A leucine on a strand of the target sits in the middle of this site, with phenylalanines to one side and a helix rich in acidic residues to the other. The target is a monooxygenase from an unclassified member of the Paracoccaceae, and the binder is a 91-residue helical minibinder. Nothing here is measured: the structures and all effects on binding are a model's predictions.

Target sequence: MKKHFMCTHAFFDDDAKQAFEDASIGMTDRQIFEMMKGEKAEMLGHWRGNDDFFFCHWYAEDEDAIIDHLDKVGFNTLMNTLPNEMPIYMAHDKITDKTAEDMVKEN

Starting binder: NALRAQIFFQKLFAAPAREAGLSQRTESRFLKKFIELAQVYRVEEAFEELKDYVRRKSGSPQAREFLKRLRRAMRENEEELEEAFRDMRRR

In silico complex, binder last:
Amino acid sequence: MKKHFMCTHAFFDDDAKQAFEDASIGMTDRQIFEMMKGEKAEMLGHWRGNDDFFFCHWYAEDEDAIIDHLDKVGFNTLMNTLPNEMPIYMAHDKITDKTAEDMVKEN
Amino acid sequence: NALRAQIFFQKLFAAPAREAGLSQRTESRFLKKFIELAQVYRVEEAFEELKDYVRRKSGSPQAREFLKRLRRAMRENEEELEEAFRDMRRR
Repeated sequence: MKKHFMCTHAFFDDDAKQAFEDASIGMTDRQIFEMMKGEKAEMLGHWRGNDDFFFCHWYAEDEDAIIDHLDKVGFNTLMNTLPNEMPIYMAHDKITDKTAEDMVKEN
Repeated sequence: NALRAQIFFQKLFAAPAREAGLSQRTESRFLKKFIELAQVYRVEEAFEELKDYVRRKSGSPQAREFLKRLRRAMRENEEELEEAFRDMRRR
């Protein structure tokens, strides 16, 4: 059963941040989401500013599945990742009519 | 404040873990434990508790080297580390 995670990614240094930006230059969001889709873990959202950290929403079996997929695509050489499970997930484009309590009970 | 402290801890752990050859899977587990400890302990006590936790979970050379390198990084960043602990204990 997959669960929702908010992951905080911190670049090791400025060179790692630049390498990440260089590796993704010219990729569309479609291409990025396809790269970040695996059997046990897939990325559903990405939020990045100009700082040395950023956030991704993952839907995965567990934290290890996220870390393993990031290793497969080579990002563990550029950043570390701290996954936090979020049993309550709500998005404006995915209305479920469930309460937060309902969501906690399901997980 | 709590997010800023978390980011600081992530960065504090990163070089020690890489240099010790610790997997990110293991690093993440130790980091989560350290964040828990930082909510209730002072810096010195949190490190001692982390050391005990790591010894119970792993006897690997990588974990031992990681702890040595982490202690060094903590000493080199003492002022910012104390600030991060205050941010975690804001309640």

The binder's first two helices face the site, both touching that leucine, target L82. Each round edits the reference, meaning the best design so far.

## Round 1: positions 10 and 11

Do Q10→L and K11→Y improve the fit to the target? No, predicted binding worsens sharply.

Both sit on the binder's first helix. Q10 hydrogen-bonds to target N80 and the backbone of T8, while K11 forms a salt bridge with target D52. Leucine has no polar tip and tyrosine no positive charge, which may explain why the variant has no reliable docked position.

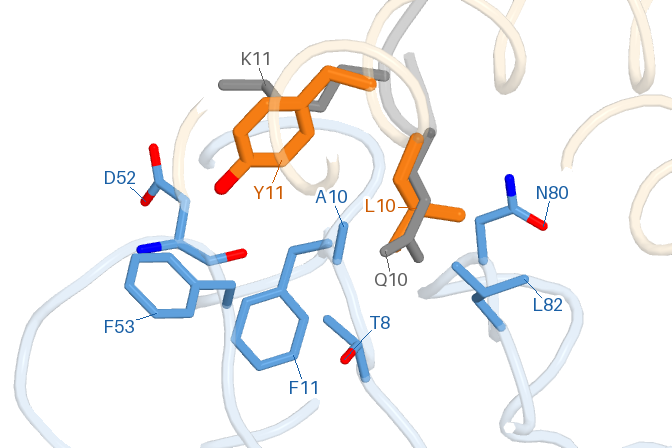
Q10→L and K11→Y near target T8, D52 and N80, with old side chains gray, new ones orange and target residues blue. Dashes in these pictures mark polar contacts in a single prediction; the text goes by what most predictions agree on, which may be fewer bonds.

## Round 2: positions 24 and 28

Are Q24→S and S28→T bad news for binding? No, good news: predicted binding rises greatly.

On the second helix, Q24 hydrogen-bonds to the backbone of target N76 and M79. The shorter serine instead bonds to D71 and N76. Threonine, like the serine before it, only grazes the target around P83. Elsewhere, binder L3 gains contact with target F53. The helices may seat better, though neither edit can be credited alone. Both enter the reference.

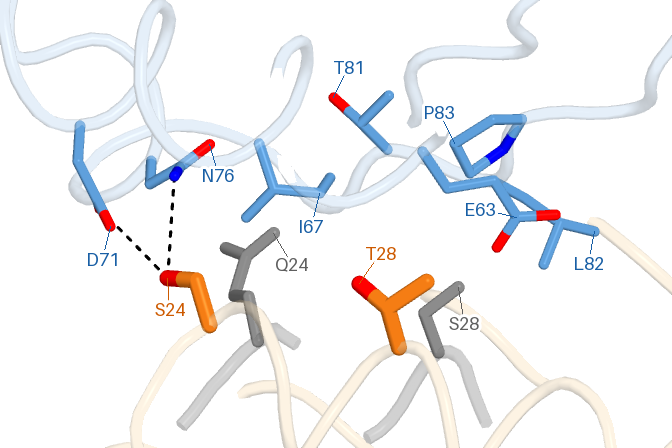
Q24→S and S28→T near target I67, D71, N76 and P83.

## Round 3: positions 5 and 49

Is binding worse or better with A5→G and E49→R? Neither; the prediction is about the same.

Neither position, on the first and third helices respectively, keeps contact with the target. Binder R4 loses its salt bridges to target D51 and D52, suggesting these matter little. The edits are not kept.

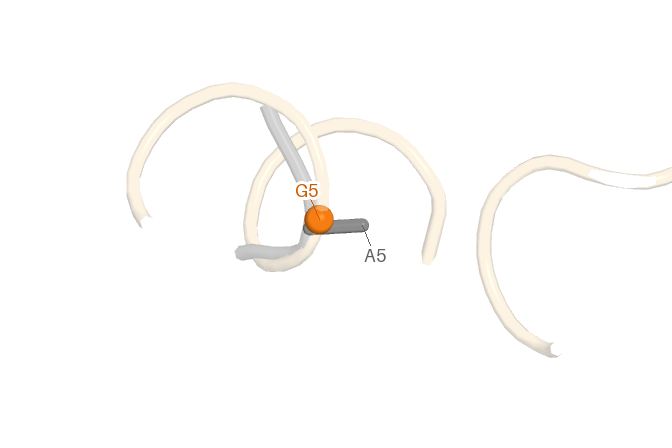
A5→G, with no target residue close enough to draw.

## Round 4: positions 1 and 35

Is the variant with N1→S and I35→V predicted to improve on the reference? Yes, it is an improvement.

Position 1 makes no lasting target contact. On the second helix, I35 rests against target L82, which the smaller valine only brushes here. Meanwhile binder T28 settles onto target I67 and P83, so a small shift of the helix may account for the gain. Both edits are carried forward.

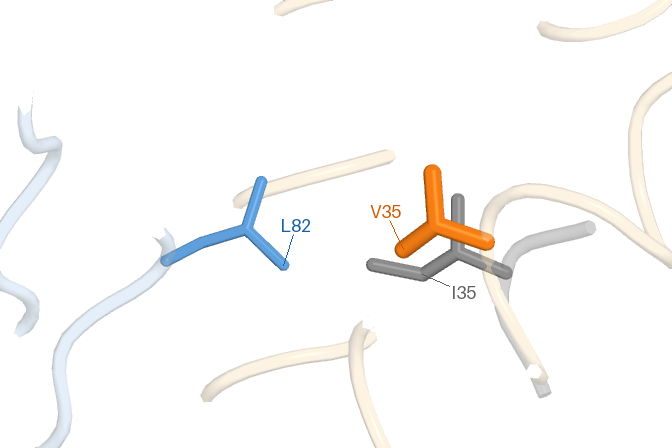
I35→V beside target L82.

## Round 5: positions 10 and 18

Do Q10→N and R18→M make the binder stick better? No, predicted binding is much worse.

Asparagine keeps hydrogen bonds to target T8 and N80 but, being a carbon shorter, loses the bond to the N80 backbone and the packing against A10, N80 and L82. Methionine lies against target F12 as R18 does. Lost reach at position 10 is a plausible cause, though it is not isolated.

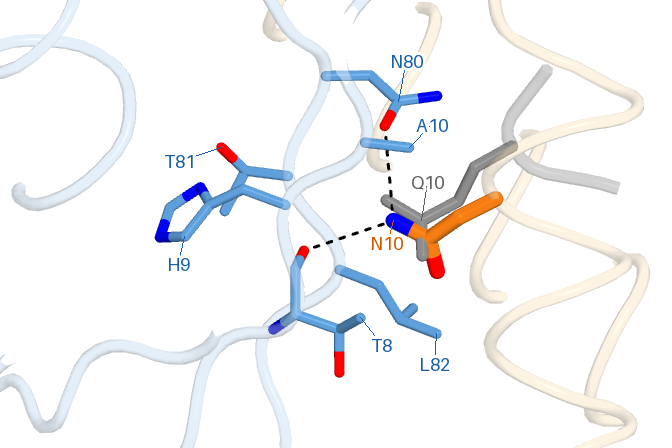
Q10→N near target T8, A10, N80 and L82.

## Round 6: positions 10 and 29

Does binding rise after Q10→F and R29→E? No, it is predicted to fall steeply.

The model finds no convincing placement for this binder. Phenylalanine cannot supply Q10's side-chain hydrogen bonds, and glutamate puts a negative charge where R29, on the second helix, pairs with target D64. Either could be responsible.

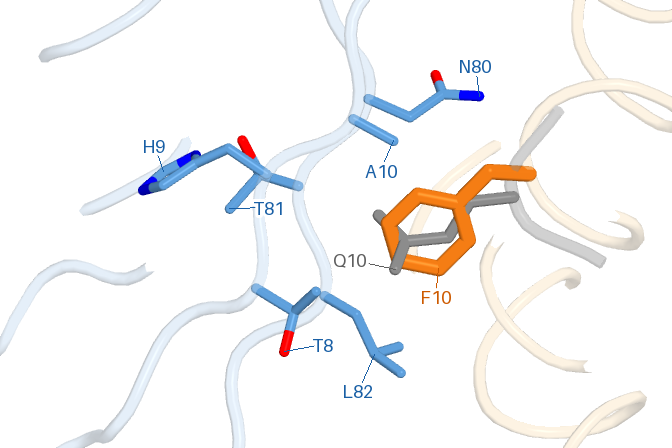
Q10→F near target T8, A10, N80 and L82.

## Round 7: positions 3 and 31

Do L3→Y and L31→F improve complementarity with the target? No, computed binding worsens greatly.

L3, near the start of the first helix, nestles against target F53 and F55, whereas tyrosine holds no stable contact. Position 31 touches target L82 with either side chain. Losing the hydrophobic contact at position 3 probably hurts, and the larger ring at 31 may add to the cost.

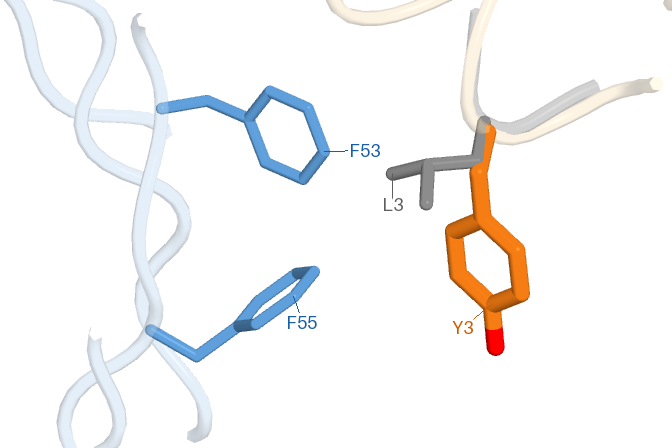
L3→Y beside target F53 and F55.

## Round 8: positions 39 and 49

Are Q39→F and E49→R bad news for binding? No, the predicted news is neutral.

These positions, on the second and third helices, stay clear of the target before and after. Binder R4 regains its salt bridge to target D52 without evident benefit. The reference stays.

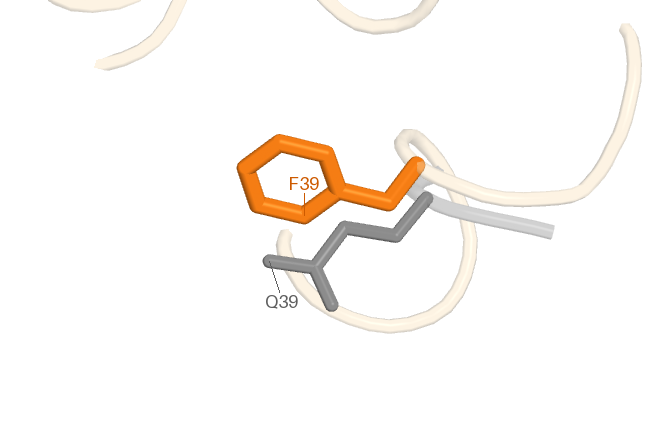
Q39→F, with no target residue close enough to draw.

## Round 9: positions 11 and 31

Is binding worse or better with K11→H and L31→I? Worse, the model predicts.

Histidine touches target A10 and D52 but, being shorter and mostly uncharged, does not reproduce lysine's salt bridge. Isoleucine retains the contact with target L82. The missing charge pair is a likely contributor, and binder L3 also slips off target F53.

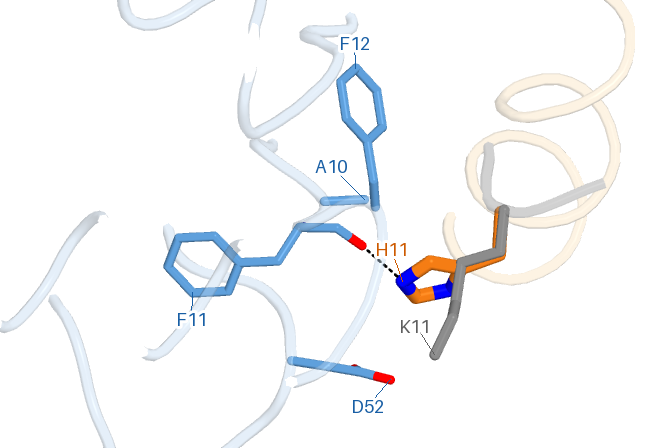
K11→H near target A10, F12 and D52.

## Round 10: positions 18 and 29

Would R18→I and R29→D be expected to improve on the reference? No, they are a large step backward.

Isoleucine still meets target F12, but aspartate gives up R29's salt bridge to target D64 and makes no lasting contact in its place. As in round 6, an acid at position 29 seems poorly suited to the target's acidic helix, though the loss of R18 may also count.

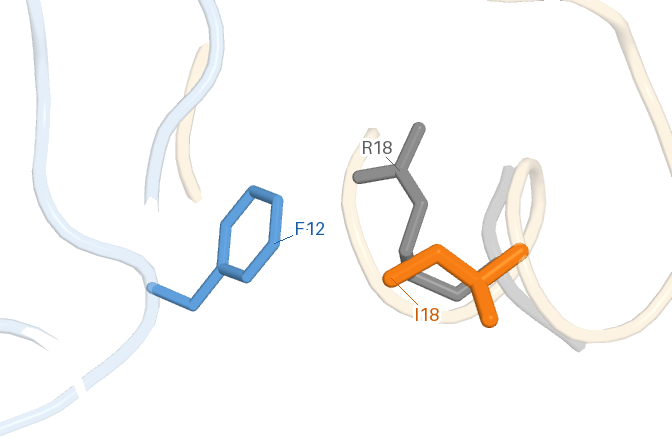
R18→I beside target F12.

## Round 11: positions 7 and 25

Do I7→V and R25→E help the binder hold the target? No, they make predicted binding much worse.

On the first helix, valine preserves I7's contact with target F53. On the second, R25 forms salt bridges with target D64 and D68; glutamate loses them and brings its negative charge close to D68. Trading attraction for repulsion is the likeliest explanation.

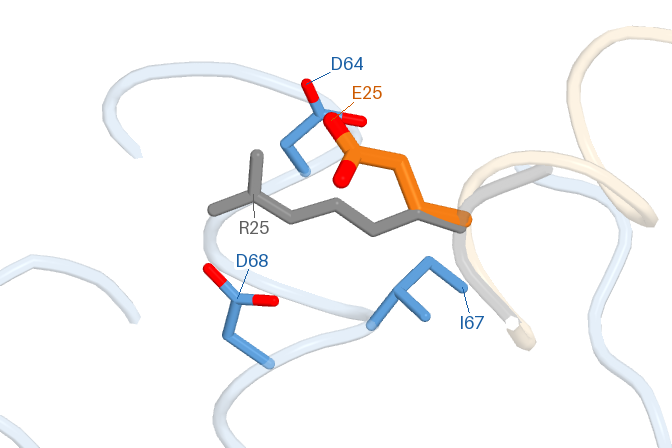
R25→E near target D64, I67 and D68.

## Round 12: positions 11 and 31

Does binding rise after K11→V and L31→F? No, the prediction falls a long way.

Valine abandons the salt bridge to target D52 and scarcely reaches A10, F11 and F12. Phenylalanine again rests on target L82. The result fits a need for positive charge at position 11, but L31→F also appears in round 7's large drop and may share the blame.

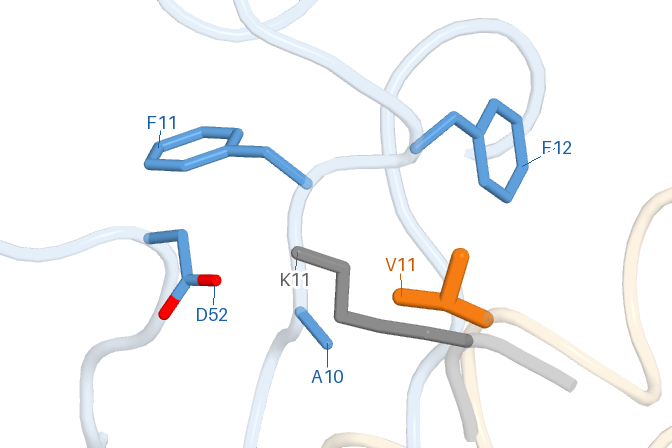
K11→V near target A10, F11, F12 and D52.

## Round 13: positions 24 and 27

Do S24→N and E27→R improve the fit at the interface? No, modelled binding worsens.

Asparagine keeps contact with target N76 and adds a hydrogen bond to D71. Arginine bonds to target N80, as E27 does from the second helix. These contacts do not explain the decline, but elsewhere binder Q10 loses a bond to N80 and R18 leaves target F12. The larger side chains may be displacing their neighbours.

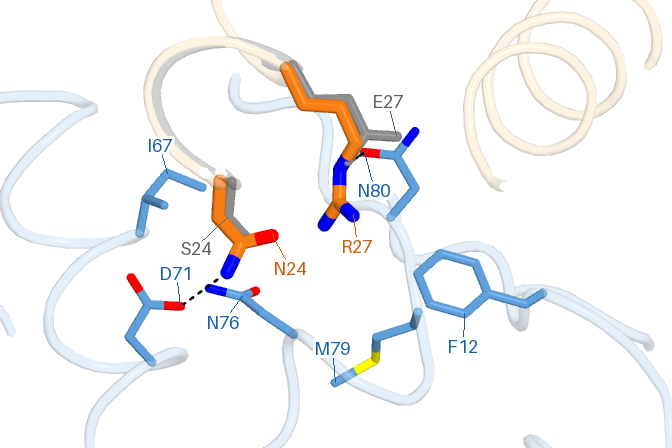
S24→N and E27→R near target D71, N76 and N80.

## Round 14: positions 10 and 32

Are Q10→L and K32→R bad news for binding? Yes, predicted binding suffers badly.

On the second helix, arginine reproduces K32's contacts: a salt bridge with target E63, packing on L82, and hydrogen bonds to N84 and the P83 backbone. Leucine fits among target T8, A10, N80, T81 and L82 but lacks glutamine's side-chain hydrogen bonds. This points toward position 10, where hydrophobic contact alone appears insufficient.

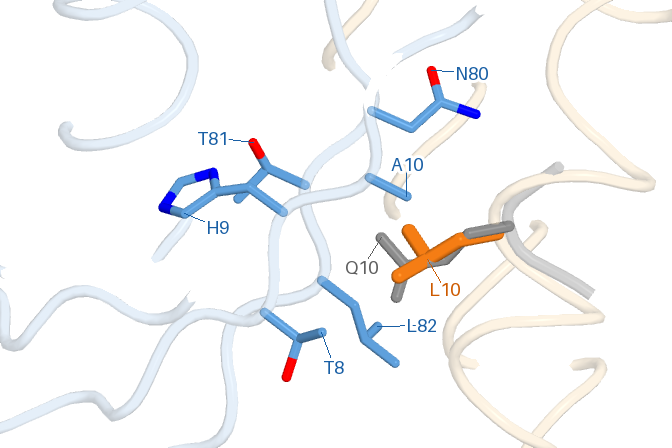
Q10→L near target T8, A10, N80 and L82.

## Round 15: positions 6 and 7

Is binding worse or better with Q6→S and I7→F? Much worse, by the model's estimate.

Q6, on the first helix, hydrogen-bonds to target T8 and lies against L82; serine loses the bond and hardly reaches the leucine. Phenylalanine touches target A10 as well as F53, while binder L3 loses F53. A gap at position 6 or crowding at 7 could underlie the drop.

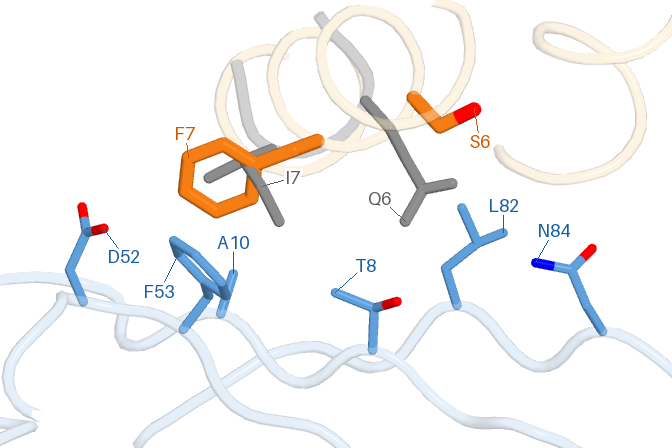
Q6→S and I7→F near target T8, A10, F53 and L82.

## Round 16: positions 10 and 28

Is the variant with Q10→N and T28→V predicted to beat the reference? No, it is a long step back.

Valine, similar in shape to threonine, keeps the packing on target I67 and P83. Asparagine again retains some hydrogen bonds but loses contact with target L82 and the N80 backbone. The echo of round 5 suggests that length matters at position 10, along with polarity.

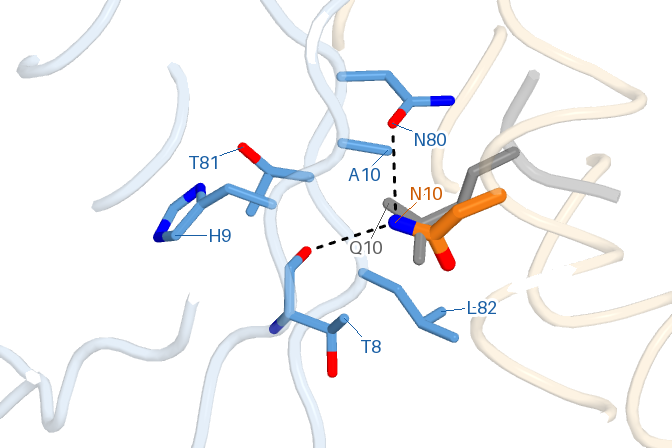
Q10→N near target T8, A10, N80 and L82.

## Round 17: positions 9 and 77

Do F9→I and N77→R make the binder stick better? Yes, they improve predicted binding.

Neither position, on the first and fourth helices respectively, holds a target contact before or after. Binder Q6 even loses its hydrogen bond to target T8, and Q10 its bond to the N80 backbone, so neither bond appears essential. The contacts do not explain the gain, which may arise within the binder's own fold. Both edits join the reference.

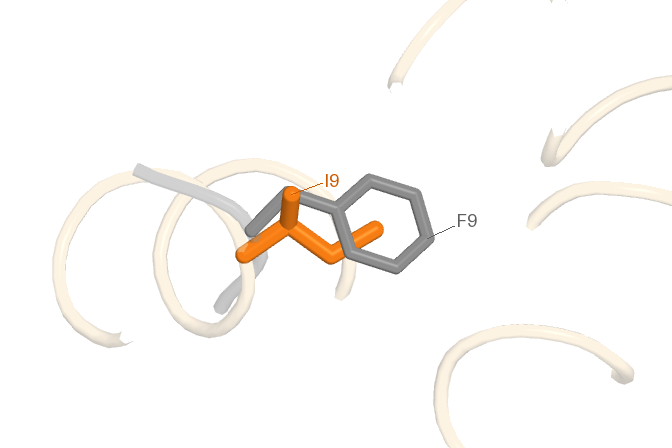
F9→I, with no target residue close enough to draw.

## Round 18: positions 7 and 11

Does binding rise after I7→V and K11→Y? No, it is predicted to fall.

Valine again stays on target F53. Tyrosine loses the salt bridge to target D52 and merely skims F11 and F12. Every replacement tried for K11 removes its full positive charge and accompanies a decline, which suggests that the charge matters. The edits are dropped.

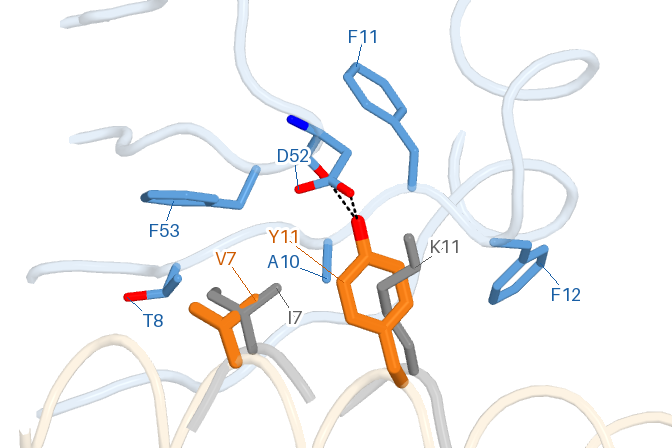
I7→V and K11→Y near target F11, F12, D52 and F53.

## What the target wants

The best design comes from round 17 and carries N1→S, F9→I, Q24→S, S28→T, I35→V and N77→R. It has a confidently modelled interface and is predicted to bind far better than the start.

Final binder: SALRAQIFIQKLFAAPAREAGLSSRTETRFLKKFVELAQVYRVEEAFEELKDYVRRKSGSPQAREFLKRLRRAMREREEELEEAFRDMRRR

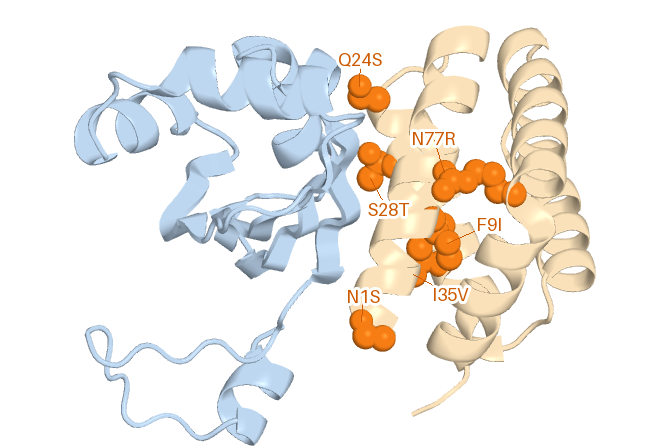
The final complex, with the target pale blue, the binder pale orange and side chains that differ from the start shown as orange spheres.

Since edits come in pairs, each preference is an inference. The predictions favor glutamine at binder position 10, long and polar enough to link target T8 and N80 while resting on A10. They also favor positive charges facing the target's acids: K11 at D52, R25 at D64 and D68, and R29 at D64. Binder K32 pairs with target E63, a contact that arginine can also make.

For packing, they favor moderate aliphatic side chains, with binder L3 and I7 on target F53 and binder L31 and V35 on target L82, joined there by Q6. Binder A14 and R18 cover target F12, and E27 bonds to N80. Small residues suit positions 24 and 28, with serine beside target N76 and threonine against I67 and P83.

The predictions argue against acids at binder positions 25 and 29, neutral residues at 11, shorter or nonpolar residues at 10, and aromatic rings at 3, 7 and 31.